Designing a three-helix binder against an exported protein of Bordetella avium

How does a small protein hold a surface that is greasy in the middle and charged at the edges? That is the problem posed by this site on the exported protein from Bordetella avium. Strands offer the oily residues Ile71, Ile80, Val82, Phe142, Leu160 and Val162. Around them lie the positive Arg53, Arg59 and Arg78, the negative Glu61 and Glu62, and a helix carrying Tyr107, Gln110 and Gln113. A binder has to cover the oily part without stranding polar groups, and match each charge with its opposite. Every structure and every outcome here is computed by a prediction model; none has been measured in an assay.

The target sequence is: MRRLLPSLALSLFALNAHSAPPSQNAPGQPAAMQATLLQGKLTFNLPEGFNARELPAGRTEEGTAGASGNIYANPQTRQIVVVAEAPVSDDATDDDKRFLSHAAQGYVRQQKQAAPDYRVTKEETIQIKGMNVHRIDATGTFAGSLSQNTSFLTRSGPRLGVVQVVSRESDAQGHADLVQRVLRGSR

The binder has 87 residues. Its middle helix, helix 2, lies over the strands, while helices 1 and 3 reach the edges. The first template is: SSSSSSSSSSEELEEEVKKLQREIYDLQPKIAKVGDEEAYYLLYRYMYLMVFFAAHPGPISKLIKALKRIIKAFKEFLEEKEEEEEE

A model of the two together, with the target as the first chain:
């Protein structure tokens, strides 16, 4: 007993495991929560089991002024979804595809520097609801565990939007389901 | 060595970033081993910072300040958890 760190989150997991799946209703029920980005221009539904926390507001002294976001985590599956926005710099190109390509290059460079085994497995620009979205699929070690990461970079006027989906490498199906939810969106 | 002096301060800041990122990388498994929700929230704060700075880069000196704040938060968290285990 004293070896168990008291975690109210662990007790929540145990209680939820005794019944039928948390949502017994078929697809078409409202999701437990909806993620929104760019004032609703990109929305998608998370399955049950995710908790939301607001990320710290951006700070001028850290170069993140005007940034905001939410993180959604499922403690049982260890899946993570980050949705975040930041202002586009004043000298950015007004060509969204060129802007997103440059932002993705910077993002990949930083990821490789932060995690030596980071590898891009797929990169493409797609359309979601008429917006250009740059998608990056990668693998790498996060916090000591091999993970898969799908990042979606997009822009609406003066704001960059980012969705990041992170799952354990071994959970290919769970990762694919979350990615499909982002692609499909809400309604 | 024979590099022009005009590039040395930028190279010093980039080396400091690499050093701080290496320190964070080494701390991450220790944070994850605690494994509670707050541990994962701290790891996600770092991931969030990296996404934003990559997409909207500012001066390297500001990134250094942000990385140092992450390291401080990681170390304080680990110290708090070590004290709890000794009880």
């Amino acid at each position: 007993m004293r070896r168990l760190l008291p975690s109210l989150a662990l007790s929540l997991f145990a209680l939820n495991a005794h019944s039928a799946p948390p949502s017994q209703n078929a697809p078409g029920q409202p999701a437990a929560m909806q993620a929104t980005l760019l004032q609703g221009k990109l929305t998608f539904n998370l399955p049950e089991g995710f908790n939301a926390r607001e990320l710290p507001a951006g700070r001028t002294e850290e170069g993140t002024a005007g940034a905001s976001g939410n993180i959604y985590a499922n403690p049982q599956t260890r899946q993570i979804v980050v949705v975040a926005e930041a202002p586009v710099s004043d000298d950015a190109t007004d060509d969204d595809k060129r802007f997103l390509s440059h932002a993705a290059q910077g993002y990949v460079r930083q990821q490789k520097q932060a995690a030596p085994d980071y590898r891009v497995t797929k990169e493409e620009t797609i359309q979601i609801k008429g917006m250009n979205v740059h998608r990056i699929d990668a693998t790498g070690t996060f916090a000591g565990s091999l993970s898969q990461n799908t990042s979606f970079l997009t822009r609406s006027g003066p704001r960059l939007g980012v969705v990041q989906v992170v799952s354990r490498e071994s959970d290919a199906q769970g990762h694919a389901d979350l990615v499909q939810r982002v692609l499909r969106g809400s309604r | 060595s024979s590099s022009s002096s005009s590039s040395s301060s930028s190279e010093e800041l980039e080396e400091e970033v690499k050093k701080l990122q290496r320190e964070i990388y080494d701390l991450q498994p220790k944070i994850a081993k605690v494994g509670d929700e707050e541990a994962y929230y701290l790891l996600y704060r770092y991931m969030y910072l990296m996404v934003f700075f990559a997409a909207h880069p500012g001066p390297i000196s500001k990134l250094i300040k942000a990385l140092k704040r992450i390291i401080k938060a990681f170390k304080e968290f680990l110290e708090e958890k070590e004290e709890e285990e000794e009880e």

Briefly: Tyr41→Val/Ala66→Glu and predicted binding?

Result: Expected to impair it, so the template stays. Tyr41, in helix 2, lies against the target's Arg53 and Ile71; Val41 keeps no steady contact with either. In helix 3, residue 66 touches the target's Glu62 before and after, but now as a second negative charge. The shorter side chain and the like charges may both contribute, and the modelled pose also shifts, so the two changes cannot be separated.

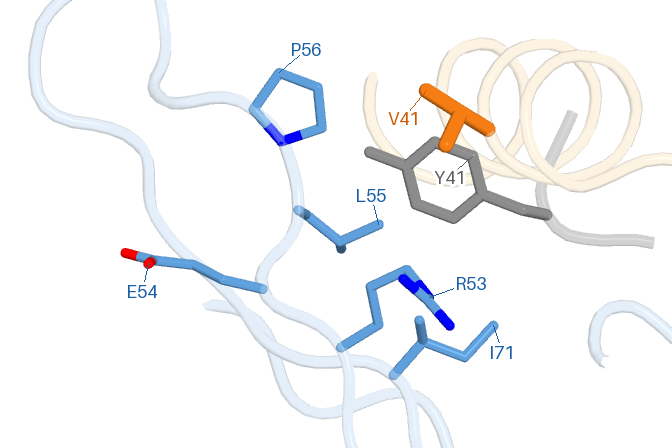
Close-up of Tyr41→Val, with the old side chain in gray, the new one in orange and the target's Arg53, Glu54, Leu55, Pro56 and Ile71 in blue. In every panel, a dashed line is a polar contact in that particular model; the text follows the consensus of the predictions, so the two can differ.

Would Tyr44→Phe/Met47→Phe help or hurt the interaction with the target?

Result: Hurt, by prediction; the template is kept. Both residues sit in helix 2 over the oily strands. Tyr44 touches the target's Ile71, Ile80 and Phe142, whereas Phe44 touches Ile71 and Val82. Met47 reaches Phe142 and Val166, and Phe47 keeps only Phe142. A stiff aromatic ring may fill this spot less well than flexible methionine, but the design does not show which change matters.

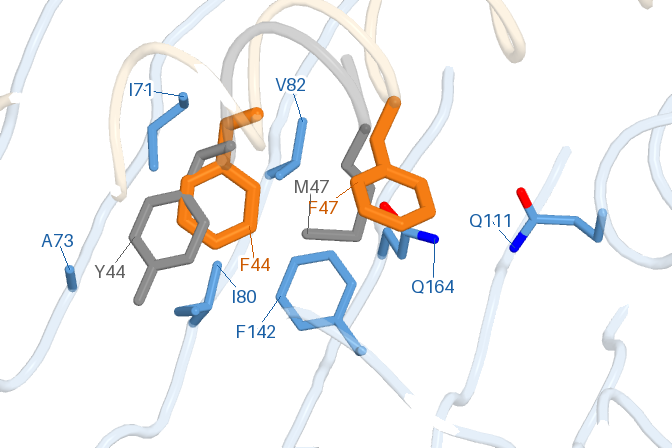
Close-up of Tyr44→Phe/Met47→Phe, with the target's Ile71, Ala73, Ile80, Val82, Gln111, Phe142 and Gln164.

Does the Phe53→Gln/Ala54→Gly variant bind the target less well than the template?

Result: No, it is predicted to bind better, and it becomes the new template. Phe53, in helix 2, only grazes the target's Gln110, and so does Gln53. Ala54 rests on Tyr107 through its side chain; Gly54 instead forms a hydrogen bond between its backbone and that of Tyr107. Having no side chain, glycine may permit this closer approach. The polar Gln53 may also suit its surroundings better than an oily ring, and the gain cannot be divided between them.

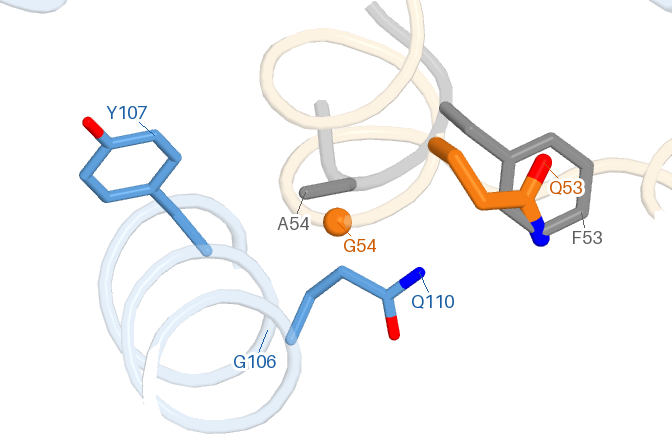
Close-up of Phe53→Gln/Ala54→Gly, with the target's Gly106, Tyr107 and Gln110.

Briefly: Tyr44→Leu/His56→Val and predicted binding?

Result: No real effect expected, and the template stays. Leu44 still covers the target's Ile71 and Ile80, as Tyr44 does. In the loop after helix 2, His56 touches Val88 and hydrogen-bonds to Ser89; Val56 gives that up and touches Leu160. An oily contact may roughly repay the lost polar ones, though two changes together could also mask each other.

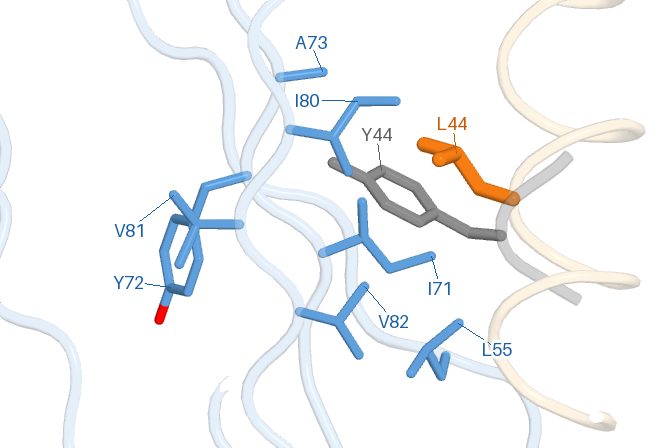
Close-up of Tyr44→Leu, with the target's Leu55, Ile71, Tyr72, Ala73, Ile80, Val81 and Val82.

Would Glu37→Ile/Tyr40→Lys help or hurt the interaction with the target?

Result: Hurt, according to the model, so the template is unchanged. At the start of helix 2, Glu37 hydrogen-bonds to the target's Asn51; Ile37 cannot, and merely grazes Ala73. Tyr40 lies on Pro75 and Arg78, but Lys40 brings a positive charge close to the positive Arg78. Repulsion there and the lost hydrogen bond are both likely costs, not separable here.

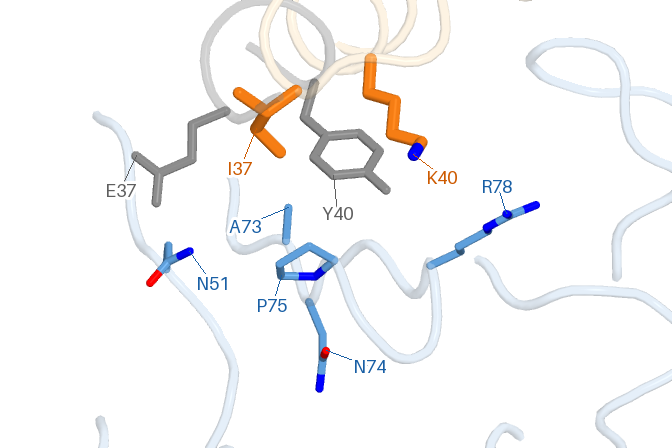
Close-up of Glu37→Ile/Tyr40→Lys, with the target's Asn51, Ala73, Asn74, Pro75 and Arg78.

Does the Glu38→Tyr/His56→Pro variant bind the target less well than the template?

Result: Yes, less well by prediction, and it is not carried forward. Glu38, in helix 2, forms a salt bridge with the target's Arg53; Tyr38 has no charge to offer and only brushes it. In the loop, Pro56 loses His56's contact with Val88 and its hydrogen bonds to Ser89, and gains no steady contact. Either loss could explain the result.

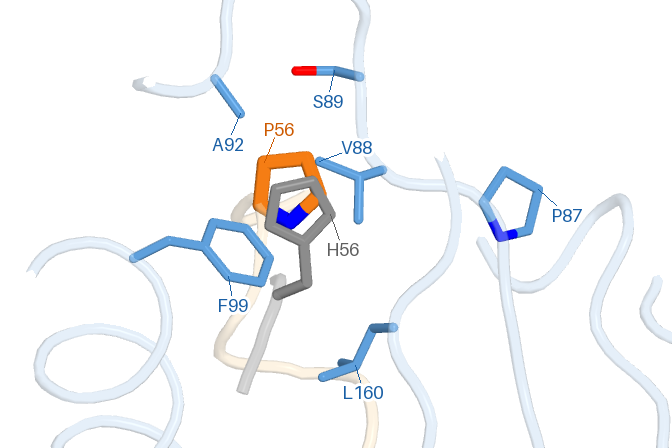
Close-up of His56→Pro, with the target's Pro87, Val88, Ser89, Ala92, Phe99 and Leu160.

Briefly: Gly54→Asn/Lys62→Asn and predicted binding?

Result: Expected to impair it; the template remains. Asn54 replaces the backbone hydrogen bond with Tyr107 by a side-chain hydrogen bond to the backbone of the target's Gly106. In helix 3, Lys62 touches Glu61, Glu62 and Gly63 and hydrogen-bonds to the backbone of Thr60, while Asn62 keeps only Glu61. Added bulk at 54 and a lost positive charge at 62 are both plausible reasons.

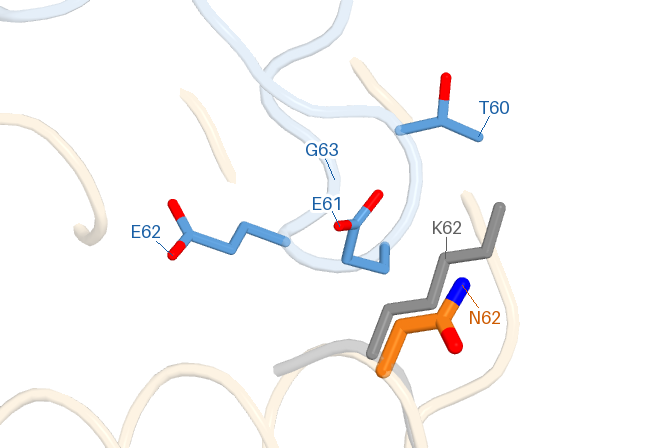
Close-up of Lys62→Asn, with the target's Thr60, Glu61, Glu62 and Gly63.

Would Ser4→Pro/His56→Met help or hurt the interaction with the target?

Result: Help, the model predicts, and this design becomes the template. Residue 4, in the loose leading segment, has no steady target contact before or after. Met56 trades His56's hydrogen bonds to Ser89 for contacts with Ala86, Pro87, Val88, Phe99 and Leu160. A long, oily, flexible side chain suits such a pocket, so Met56 is the likelier source of the gain, although Pro4 was not tested apart from it.

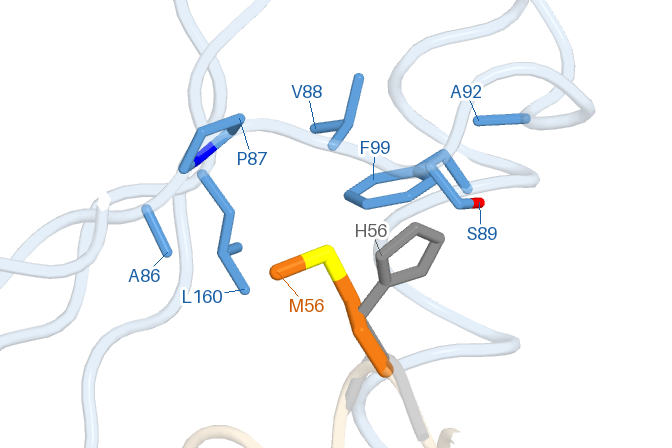
Close-up of His56→Met, with the target's Ala86, Pro87, Val88, Ser89, Ala92, Phe99 and Leu160.

Does the Lys33→Glu variant bind the target less well than the template?

Result: No, about equally well by prediction, and the template stays. Residue 33, in helix 1, has no steady contact with the target as either lysine or glutamate. Even a reversed charge probably matters little where no target residue is close.

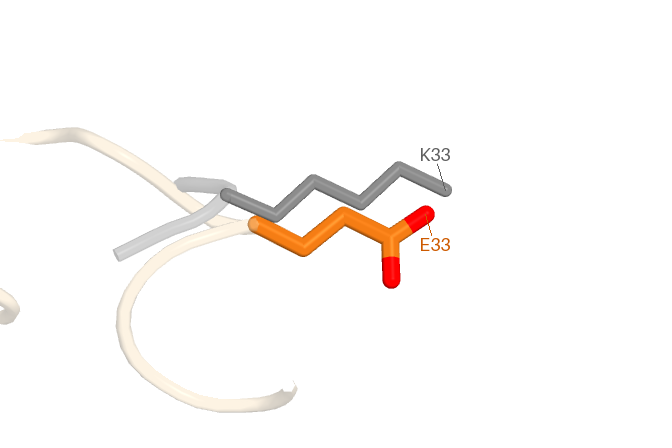
Close-up of Lys33→Glu, where no target residue is close enough to be drawn.

Briefly: Asp36→Ser and predicted binding?

Result: No effect expected, and the template is kept. Residue 36 lies in the loop between helices 1 and 2, and neither side chain steadily touches the target. Losing a negative charge here seems to remove nothing the interface uses.

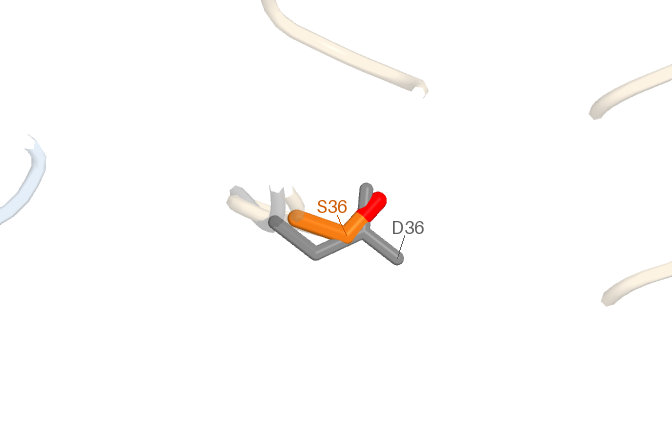
Close-up of Asp36→Ser, where no target residue is close enough to be drawn.

Would Gln28→Met/Glu38→Asp help or hurt the interaction with the target?

Result: Neither, really, in the prediction; the template does not change. In helix 1, Gln28 touches the target's Ala143 and hydrogen-bonds to its backbone. Met28 gives up that bond but touches Phe142 as well as Ala143, a plausible even trade. Asp38 keeps the salt bridge with Arg53, since it carries the same charge as glutamate.

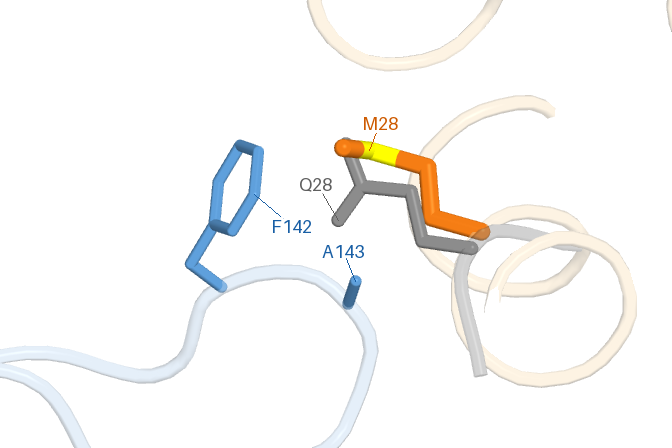
Close-up of Gln28→Met, with the target's Phe142 and Ala143.

Does the Val17→Ser/Tyr44→Phe variant bind the target less well than the template?

Result: No, just as well by prediction, so the template stays. Residue 17, in helix 1, only grazes the target's Gln113 either way. Phe44 keeps Tyr44's contacts with Ile71, Ala73 and Ile80 but loses Phe142. The hydroxyl of Tyr44 therefore seems dispensable, unless the change at 17 hides a small cost.

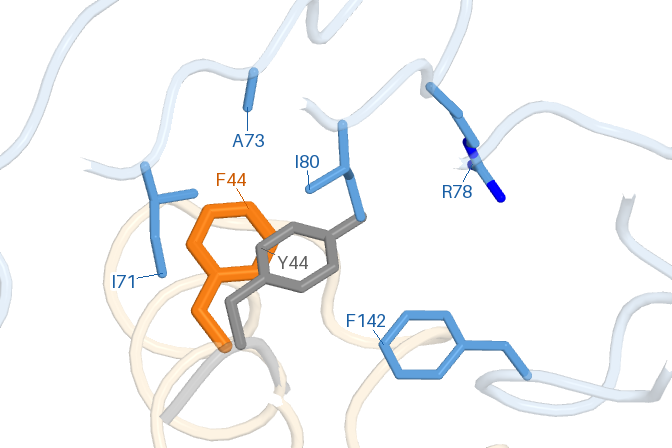
Close-up of Tyr44→Phe, with the target's Ile71, Ala73, Arg78, Ile80 and Phe142.

Briefly: Leu43→Ile and predicted binding?

Result: No real effect expected, and the template is retained. Leu43, in helix 2, touches the target's Phe142 and Ala143; Ile43 keeps Ala143 alone. The two side chains are equally oily and the same size, which may be why the lost contact costs so little.

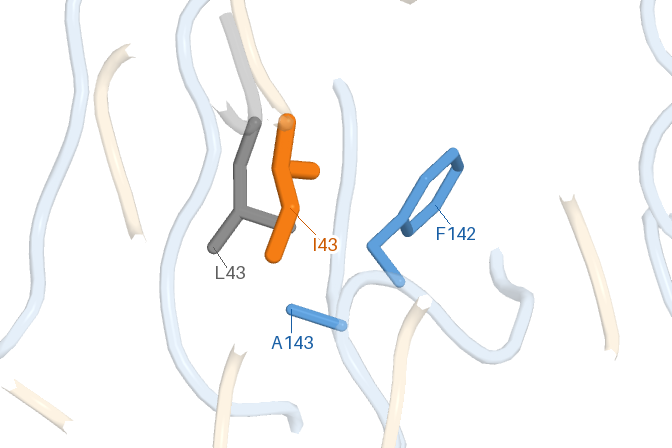
Close-up of Leu43→Ile, with the target's Phe142 and Ala143.

Would Glu38→Asp help or hurt the interaction with the target?

Result: Neither, by prediction, and the template stays. Tested alone, Asp38 again holds the salt bridge with the target's Arg53. The negative charge appears to matter more here than the length of the side chain carrying it.

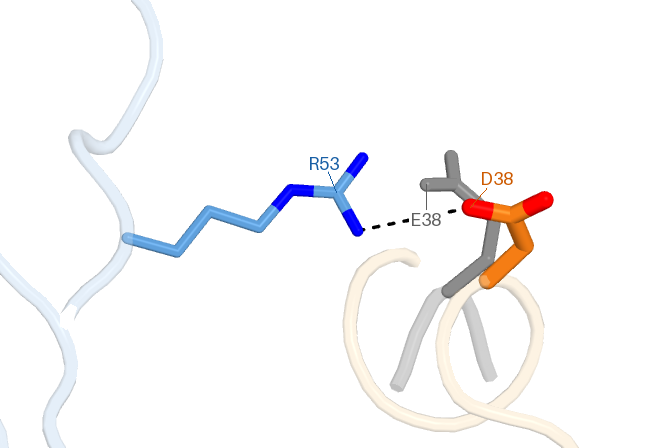
Close-up of Glu38→Asp, with the target's Arg53.

Does the Tyr44→Ala variant bind the target less well than the template?

Result: No, it is predicted to bind better, and it becomes the template. Ala44 still touches the target's Ile71 and Ile80 but gives up Ala73 and Phe142. Neighbouring binder residues take up contacts: Gln28 with Phe142, Tyr40 with Ile80 and Tyr41 with Ile71. A small side chain may leave them room to do so, though Tyr48 loses two hydrogen bonds, so the contacts alone do not fully settle the matter.

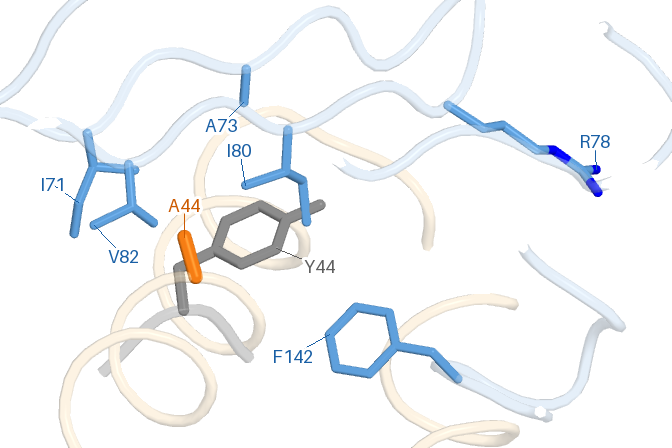
Close-up of Tyr44→Ala, with the target's Ile71, Ala73, Arg78, Ile80, Val82 and Phe142.

Briefly: Leu63→Glu/Lys65→Arg and predicted binding?

Result: No effect expected, and the template is unchanged. Both residues are in helix 3. Leu63 only grazes the target's Gln110, and Glu63 has no steady contact. Lys65 lies against Glu61, while Arg65 hydrogen-bonds to that residue's backbone. Keeping the positive charge beside Glu61 probably preserves what matters.

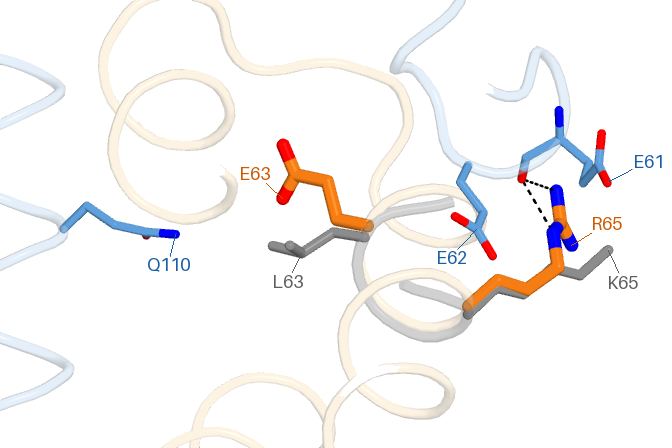
Close-up of Leu63→Glu/Lys65→Arg, with the target's Glu61, Glu62 and Gln110.

Which design ends up best? It is the one carrying Ser4→Pro, Tyr44→Ala, Phe53→Gln, Ala54→Gly and His56→Met. It is ranked far better than the starting design, and its interface is predicted with confidence, though whether it really binds is unknown. Its sequence is: SSSPSSSSSSEELEEEVKKLQREIYDLQPKIAKVGDEEAYYLLARYMYLMVFQGAMPGPISKLIKALKRIIKAFKEFLEEKEEEEEE

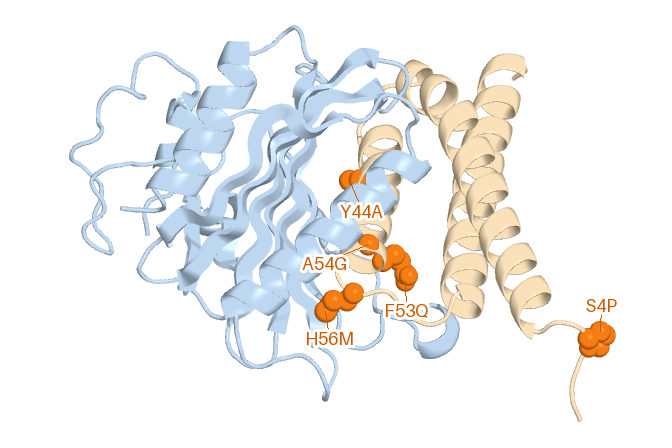
The whole final complex, with the target in pale blue, the binder in pale orange and the side chains that differ from the start as orange spheres.

What, then, does this target want from a binder? The predictions favor a middle helix that is oily at its centre and charged or polar at its edges. Position 44 accepts leucine or phenylalanine, but small alanine does best over Ile71 and Ile80. Met47 is better left alone, since its one replacement, made alongside another, came with a loss. Position 56 favors long, oily methionine over the pocket around Val88 and Leu160; valine gives no gain, and proline appears in a weaker design.

At position 54, glycine next to Tyr107 looks best, with asparagine a doubtful choice. Position 38 needs a negative charge facing Arg53, and glutamate and aspartate serve equally. Tyr40, Tyr41, Glu37 and Lys62 also seem worth keeping, although each was changed only in company. Avoid placing positive charge beside Arg78, or more negative charge beside Glu62. Positions 33 and 36, away from the target, tolerate change and offer little to gain.